# Nanobody side-chain swaps against a HicB family protein

The target is a HicB family protein from Alphaproteobacteria, or possibly one domain of it: MNVKHYPIIIERGENDAGEVGFGGFFPDLPGCVSGGDSLEEALLNAEKALVLHIGAMVRDGEDIPAPSRLGEIGHDQEVDEVLRALVRVDVPAKWVTVNVSMAETLLQRIDVTAREIGMTRSGFLMEAARRMVEPI

The starting nanobody, numbered sequentially rather than by an antibody scheme: QVQLVESGGGLVQAGGSLRLSCAASGITISNARMGWYRQAPGKERELVAGIGIAAGLTYYADSVKGRFTISRDNAKNTVYLQMNSLKPEDTAVYYCAAKIYGPGYKEYWGQGTQVTVSS

Co-folded model of the target and the binder:
């Protein structure tokens, strides 16, 4: 899985009724915003907004911006900022088809092993490659 | 590059109304914290009204609450300040500002528009 953590800023202000409200936004992701009647609500809604925003970017084939470090985000003393935090999101993987060449006897062993453990050839190969790419 | 152009200032009698406009180019205003500031002669510049990046949040100085309303029109990339029940103490140069959070925090300011409220 491709997990990323994006900085959020949550601000306090007034809603249309003149009551206290909270709004969250992600500096690295223009247009990804949330709101709520409390800090907690705005943050939880931001988690949902981030999933939707990232999902839409992936679906549309857009490059996903790298998250900024939390300490690199600018600060404005005139803003009623109530929280800076990181919000976790799993970036959905886009499936692609590739062609590979391999020894016939190895492929036969792969197919036998994959069937025994309830996997497709593609599933087996992806799992094996993931283990090789990621540290144990 | 980024340009903020204020308009709508002028001379008005006490109790009157004005609507200020701030047309933005080079940025998308929905991605910035937009604000109206004012500076009277011999005084410090002060925030009058702000509209947050997250939808629906606004901020007002106590001296203008109930009289002034900030709004934005994203299609026109323009921010407005509706000023009602104007008082002589509202006399100032009014500035539009855009503040963008992100790596390398950025501020942009307009040239200002004069508002004069006569007795």
């Amino acid at each position: 899985m491709n997990v990323k953590h994006y900085p959020i800023i949550i601000e306090r202000g007034e809603n249309d009724a003149g009551e206290v409200g909270f709004g969250g936004f992600f500096p690295d992701l223009p247009g990804c915003v949330s709101g709520g009647d409390s800090l907690e609500e705005a943050l939880l809604n931001a988690e949902k907004a981030l999933v939707l925003h990232i999902g839409a970017m992936v679906r549309d084939g857009e490059d996903i911006p790298a998250p900024s470090r939390l300490g690199e985000i600018g600060h404005d003393q005139e803003v009623d900022e109530v929280l800076r935090a990181l919000v976790r999101v799993d970036v959905p993987a886009k499936w692609v088809t590739v062609n590979v060449s391999m020894a016939e006897t190895l492929l036969q062993r792969i197919d036998v092993t994959a069937r025994e453990i309830g996997m497709t050839r593609s599933g087996f190969l992806m799992e094996a490659a993931r283990r090789m790419v990621e540290p144990i | 590059q980024v340009q903020l152009v204020e308009s709508g200032g002028g001379l008005v009698q006490a109790g009157g109304s004005l609507r200020l406009s701030c047309a933005a180019s080079g940025i998308t205003i929905s991605n910035a914290r937009m604000g109206w500031y004012r500076q009277a002669p011999g005084k410090e510049r002060e925030l009058v009204a702000g509209i947050g990046i997250a939808a629906g949040l606004t901020y007002y100085a106590d001296s203008v609450k109930g009289r002034f309303t900030i709004s934005r029109d994203n299609a026109k990339n323009t921010v407005y300040l509706q000023m009602n029940s104007l008082k002589p103490e509202d006399t100032a140069v009014y500035y539009c500002a855009a503040k963008i959070y992100g790596p390398g925090y950025k501020e942009y300011w307009g040239q200002g528009t004069q508002v004069t409220v006569s007795s």

Every structure and binding effect described here was computed, and none was measured.

## Step 1: Ala54Leu

The starting nanobody served as the first template, the best design so far on which each swap was made. Its Ala54, in CDR2, rested against target Gly23 and was replaced with leucine.

The swap was predicted to weaken binding greatly and was dropped. The model could not place the nanobody reliably, so there were no new contacts to read. Glycine lets a neighbour come right up to the backbone, and a gap that fitted alanine's methyl group probably had no room for leucine.

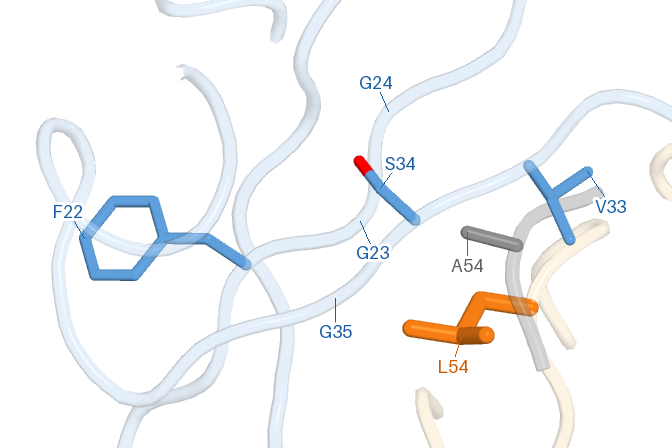
Ala54Leu near target Gly23, Gly24 and Val33, with the old side chain in gray, the new one in orange and target residues in blue. These views use one predicted model apiece and draw its polar contacts as dashes; a bond that most other predictions lack is treated as absent in the text.

## Step 2: Lys99Arg + Ile100Ala

In the nanobody's CDR3, Lys99 formed salt bridges with target Asp76 and Glu78, while Ile100 had no lasting contact with the target.

This pair ranked worse, and the template stayed as it was. Arg99 made the same salt bridges and Ala100 remained out of contact, so the contacts did not explain the loss. Either swap could have been responsible.

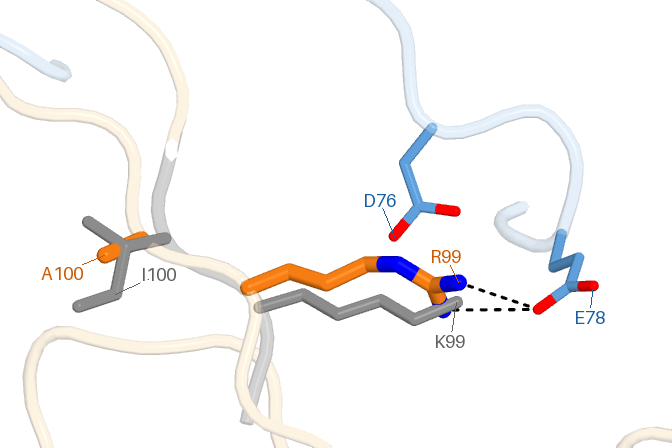
Lys99Arg + Ile100Ala, shown with target Asp76 and Glu78.

## Step 3: Asn31Tyr

Asn31, in the nanobody's CDR1, lay against target Pro30 and was exchanged for tyrosine.

Binding was predicted to strengthen, and Tyr31 joined the template. The ring covered both Pro30 and Gly31 of the target. CDR2 also gained contacts, with Ala54 reaching target Gly24 and Val33, and Leu57 reaching target Asn15. A flat aromatic ring suits a proline and the exposed backbone of a glycine, which likely helped the nanobody settle more closely.

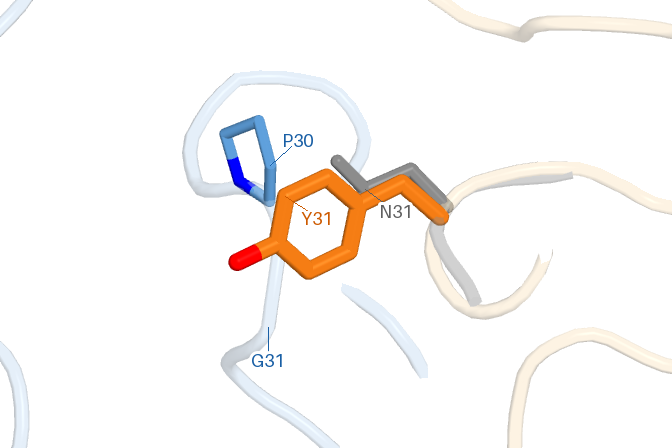
Asn31Tyr beside target Pro30 and Gly31.

## Step 4: Ala54Val + Leu57Val

Both swaps fell in CDR2. Ala54 now touched target Gly23, Gly24 and Val33, and Leu57 stretched across target Arg12, Gly13, Asn15, Gly21 and Phe22.

The variant ranked far worse and was discarded. No dependable binding arrangement emerged. Valine may have crowded position 54, as leucine seemed to, or been too short at position 57, but the two effects could not be separated.

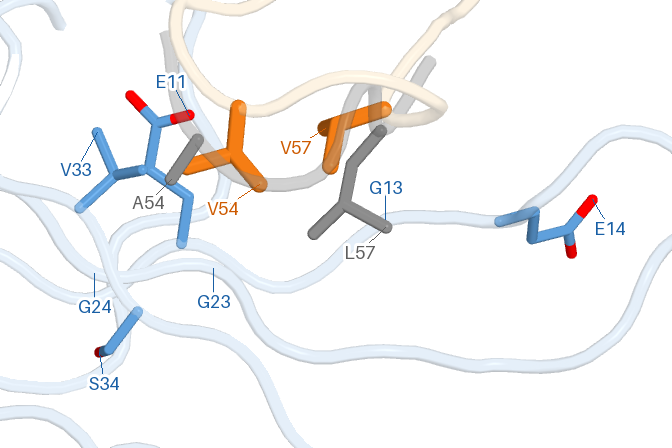
Ala54Val + Leu57Val, with target residues including Gly13, Gly23, Gly24 and Val33.

## Step 5: Ile53Glu

The nanobody's Ile53, also in CDR2, made a hydrophobic contact with target Phe25. Glutamate took its place.

The prediction was weaker binding, so isoleucine stayed. Glu53 still touched Phe25, and nanobody Tyr101 picked up target Val79, but the new carboxylate sat close to target Glu11. Repulsion between the acids, along with a more polar partner for the phenyl ring, was the likely cost.

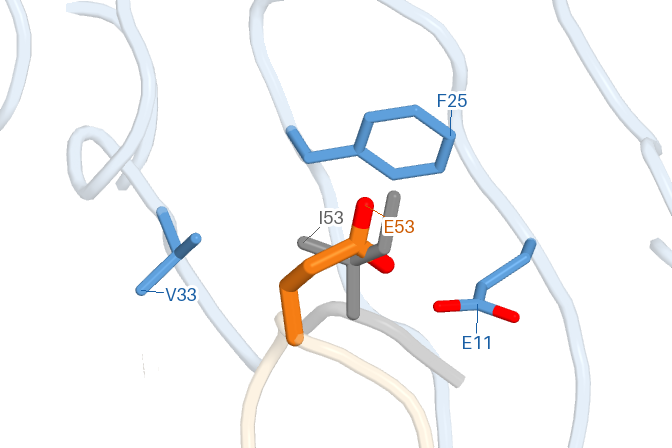
Ile53Glu among target Glu11, Phe25 and Val33.

## Step 6: Tyr101Lys

Tyr101 in CDR3 had a broad footprint on the target, spanning Ile9, Phe25, Pro27, Gly74 and Asp76. It was changed to lysine.

Predicted binding weakened sharply, and the swap was not kept. Lys101 formed salt bridges with target Glu11 and Glu81, and nanobody Arg33 gained one with Glu78. However, the lysine lost Pro27 and Gly74 and came near the positive charge of target Arg84. The new ion pairs apparently could not make up for trading a broad ring for a thin, flexible chain.

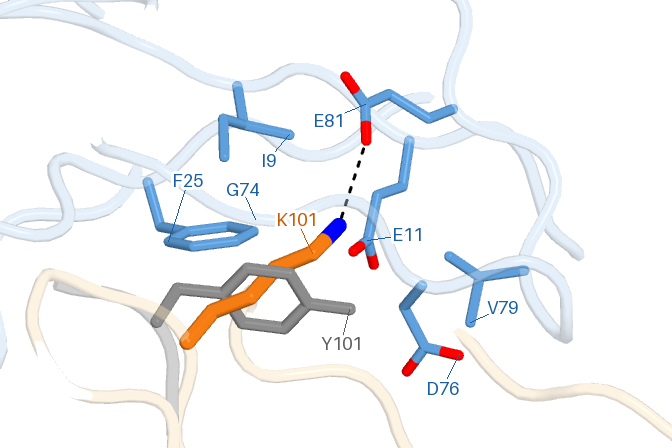
Tyr101Lys, with target residues including Ile9, Glu11, Phe25 and Glu81.

## Step 7: Thr58Gln + Tyr59Leu

In CDR2, Thr58 shared a backbone-to-backbone hydrogen bond with target Glu14, and Tyr59 leaned on target Val79.

The result ranked about the same, leaving the template unchanged. Gln58 kept the backbone bond and added a hydrogen bond to target Asp16, while Leu59 only grazed target Glu78, Val79 and Asp80. A gain and a loss may have cancelled, or neither swap mattered much.

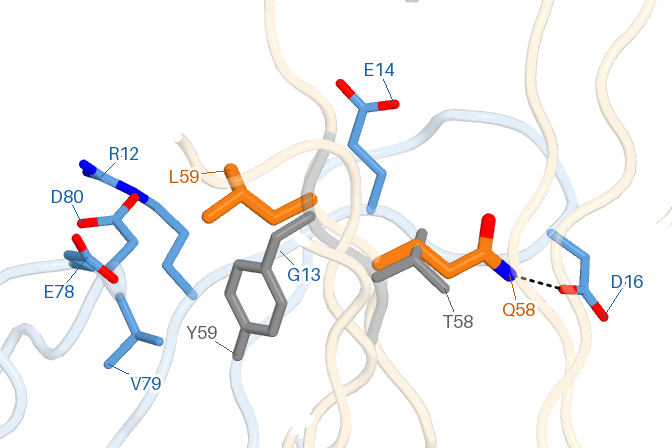
Thr58Gln + Tyr59Leu, with target residues including Glu14, Asp16 and Val79.

## Step 8: Leu57Phe + Tyr101Arg

Leu57 in CDR2 still lay over target Arg12, Gly13, Asn15, Gly21 and Phe22. Tyr101 in CDR3 still met target Ile9, Phe25, Pro27, Gly74 and Asp76.

Together the swaps were predicted to strengthen binding, and both entered the template. Phe57 gave up Asn15 but added target Glu14 and Gly23. Arg101 touched target Ile9, Phe25, His75 and Asp76 and formed salt bridges with Glu11 and Glu81. Nanobody Arg33 gained a salt bridge with Glu78, while Lys99 lost its bridge to Asp76.

Phenylalanine plausibly suited the flat, glycine-rich surface. Lysine at 101 had reached the same acids and fared badly, so charge alone was an unlikely explanation. Arginine's planar head may have replaced the ring more effectively, though neither swap was isolated.

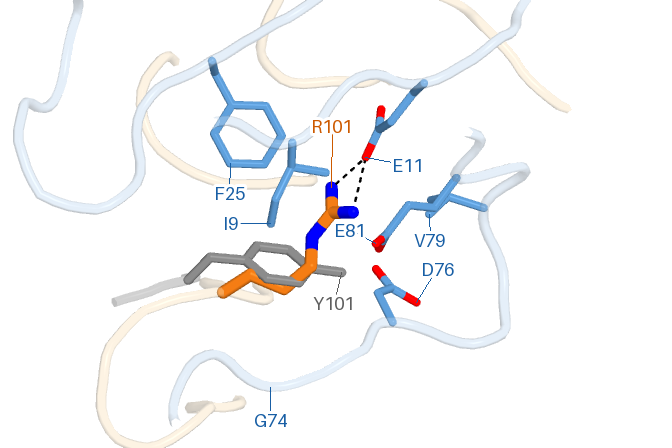
Tyr101Arg, with target residues including Glu11, Phe25, Asp76 and Glu81.

## Step 9: Tyr31Phe + Gly102Phe

Tyr31 in CDR1 covered target Pro30 and Gly31. Gly102 in CDR3 only brushed target Pro27, Glu72, Ile73 and Gly74.

This combination ranked much worse and was set aside. Phe31 held Pro30 but lost Gly31, and Phe102 reached target Ser68 and Glu72. Nanobody Arg101 gained hydrogen bonds to the Gly74 backbone but sat near target Arg84, while Leu47, Ala54 and Phe57 lost touch with target Glu78, Gly24 and Glu14, respectively. The added bulk may have shifted the nanobody, although the missing hydroxyl at 31 could also have mattered.

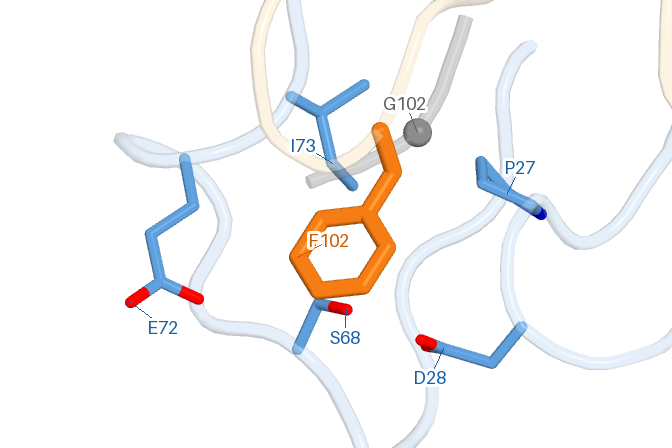
Gly102Phe, with target residues including Pro27, Ser68 and Glu72.

## Step 10: Tyr31Ile

Here the nanobody's Tyr31, lying over target Pro30 and Gly31, was changed on its own to isoleucine.

Weaker binding was predicted, and tyrosine was retained. Ile31 touched only Pro30. Nanobody Ala54 lost target Gly24 and Val33, the contacts that had arrived with the tyrosine, and Phe57 lost target Arg12. This supported the idea that Tyr31 helped seat CDR2 as well as covering its own patch.

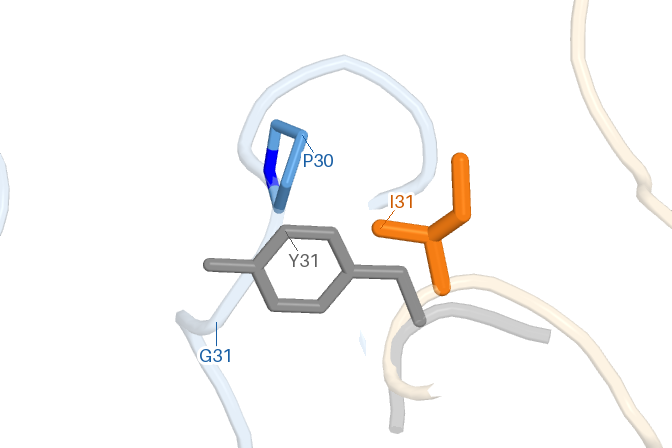
Tyr31Ile next to target Pro30 and Gly31.

## Step 11: Gly102Thr

Gly102 in CDR3, in only glancing contact with target Pro27, Glu72, Ile73 and Gly74, was replaced with threonine.

The design ranked far worse, so glycine remained. Thr102 pressed against target Ile73, and nanobody Gly104 gained a backbone hydrogen bond with Gly74. Meanwhile, nanobody Tyr31 lost target Gly31, Leu47 lost Glu78, and Arg101 came near Arg84, all as in step 9. Position 102 probably needed glycine's small size or backbone freedom for the loop to sit well.

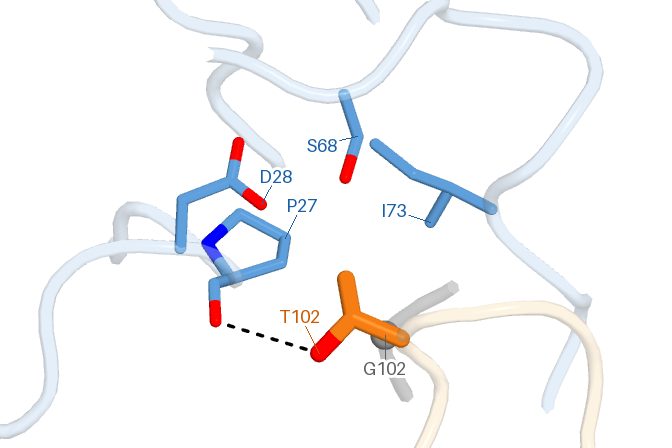
Gly102Thr near target Pro27, Asp28, Ser68 and Ile73.

## Step 12: Gly52Ser

Gly52 in the nanobody's CDR2 had no consistent contact with the target. It was swapped for serine.

This was predicted to strengthen binding, and Ser52 was carried into the template. The serine only just reached target Glu11, and nanobody Thr58 lost its backbone bond with Glu14, so the contacts did not account for the gain. A small side chain may have steadied the loop, but that was only a guess.

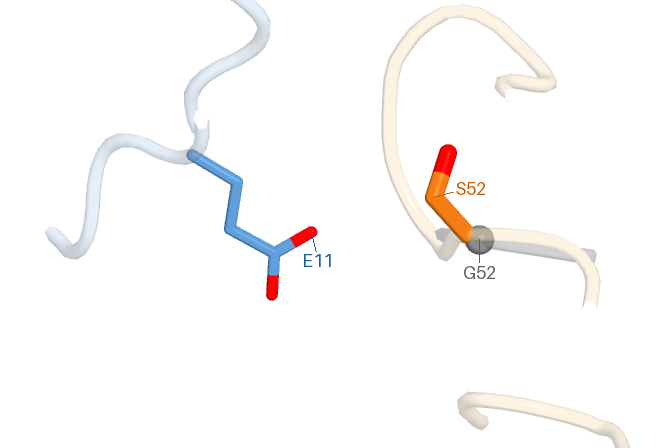
Gly52Ser beside target Glu11.

## Step 13: Ser52Tyr + Gly104Asp

Ser52 in CDR2 skimmed target Glu11, while Gly104 in CDR3 made backbone hydrogen bonds with target Glu72 and Gly74.

The pair ranked worse and was not adopted. Tyr52 lay against target Glu11 and Val79, and nanobody Thr58 regained its bond with Glu14. Asp104, however, lost the backbone bonds and hardly reached Glu72, and nanobody Ala54 and Phe57 lost some packing. Tyrosine may have displaced CDR2, or aspartate may have disturbed CDR3 beside an acidic partner.

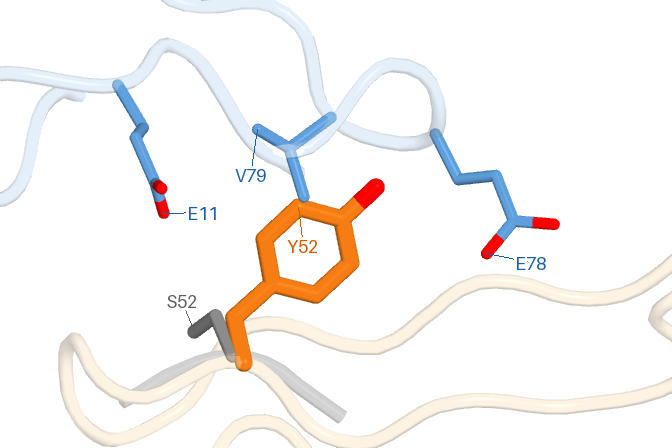
Ser52Tyr with target Glu11, Glu78 and Val79.

## Step 14: Thr58Asp

In this template, Thr58 in CDR2 made only faint contact with target Glu14 and Asp16. Aspartate was put there.

A large weakening of binding was predicted, and threonine stayed. Asp58 placed its negative charge close to target Asp16, and nanobody Phe57 lost Arg12. Neutral glutamine had been tolerated here in step 7, alongside another swap, so charge repulsion was the likely cause.

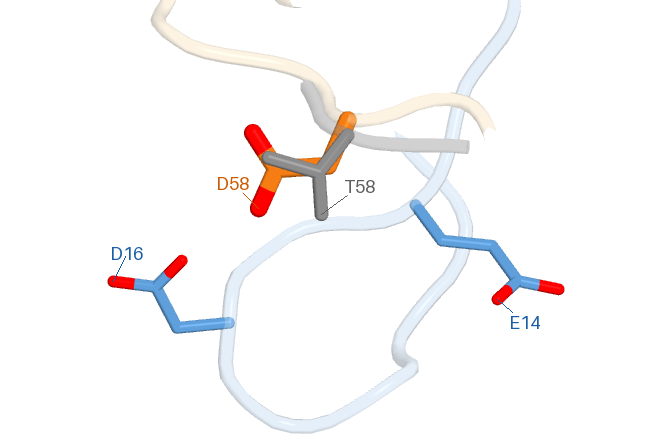
Thr58Asp near target Glu14 and Asp16.

## Step 15: Arg33Lys + Ala55Gly

Arg33 in CDR1 formed salt bridges with target Asp76 and Glu78 and touched Val79. Ala55 in CDR2 grazed target Gly23.

The variant ranked better and became the template. Lys33 kept those contacts and also nestled against Asp76, while Gly55 still only grazed Gly23. Nanobody Ala54 gained target Phe25, and Thr58 hydrogen-bonded to Glu14 and Asp16, though Arg101 lost Ile9 and Asp76, and Tyr105 lost His75. The slimmer lysine or the more flexible glycine may have let CDR2 settle closer, but neither could be credited alone.

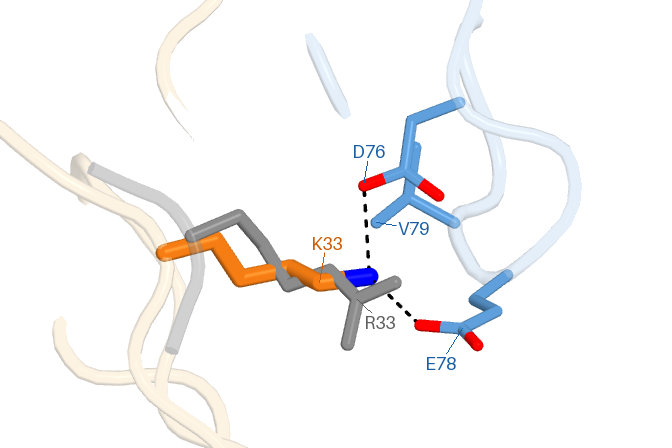
Arg33Lys among target Asp76, Glu78 and Val79.

## Step 16: Lys33Arg + Arg101Tyr

These swaps restored the starting residues. Lys33 in CDR1 paired with target Asp76 and Glu78 and touched Val79. Arg101 in CDR3 paired with target Glu11 and Glu81 and lay along Phe25, Ile73, Gly74 and His75, near Arg84.

Binding was predicted to weaken greatly, and the template was kept. Arg33 bridged to Asp76 but not Glu78. Tyr101 recovered its original footprint but could not replace the salt bridges. Nanobody Tyr59 gained a hydrogen bond to Glu11 and Lys99 regained its Asp76 bridge, but Ala54 lost Phe25 and Tyr60 lost a hydrogen bond to Asp16. Poorer charge pairing was a plausible cause, with each swap's share unknown.

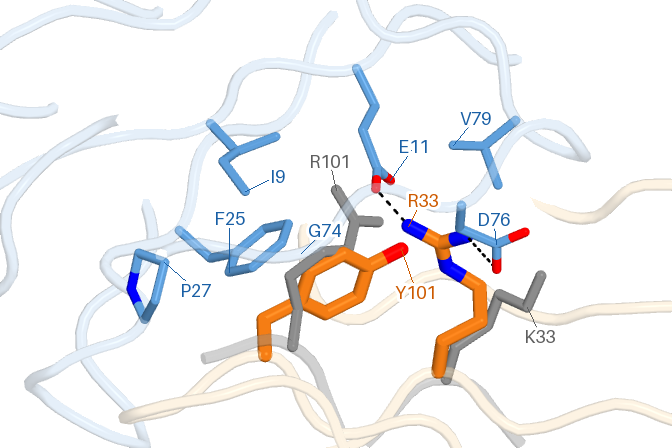
Lys33Arg + Arg101Tyr, with target residues including Glu11, Phe25, Pro27 and Asp76.

## What this target wants from a binder

The best design came from step 15 and carried Asn31Tyr + Arg33Lys + Gly52Ser + Ala55Gly + Leu57Phe + Tyr101Arg. It ranked far better than the start, with a confidently modelled interface.

Its sequence: QVQLVESGGGLVQAGGSLRLSCAASGITISYAKMGWYRQAPGKERELVAGISIAGGFTYYADSVKGRFTISRDNAKNTVYLQMNSLKPEDTAVYYCAAKIRGPGYKEYWGQGTQVTVSS

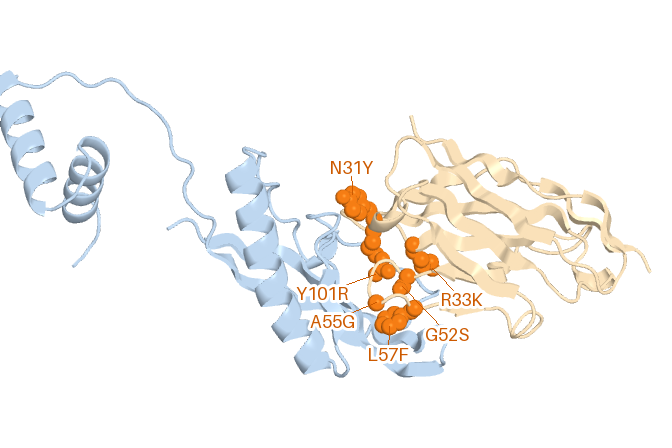
The whole final complex, with the target in pale blue, the nanobody in pale orange and side chains that differ from the start as orange spheres.

The predictions favored positive side chains facing the target's acids. Nanobody Lys33 paired with Asp76 and Glu78, Lys99 with Glu78, and Arg101 with Glu11 and Glu81, while framework Tyr37 and Leu47 also met Glu78. Shape seemed to matter too, since lysine at 101 fared badly despite making salt bridges.

On the flatter surfaces, the favored designs had tyrosine at 31 over target Pro30 and Gly31, isoleucine at 53 against Phe25, and phenylalanine at 57 across the strands around Gly13 and Gly21. Neutral Thr58 and Tyr60 offered hydrogen bonds to target Asp16. Small residues suited the rest: serine at 52, alanine at 54 and glycine at 102, with glycine at 55 and 104 supported only by paired swaps.

The predictions argued against extra bulk at 54 or 102, against giving up the tyrosine at 31, and against acids at 53 or 58, where they faced the target's own negative charges.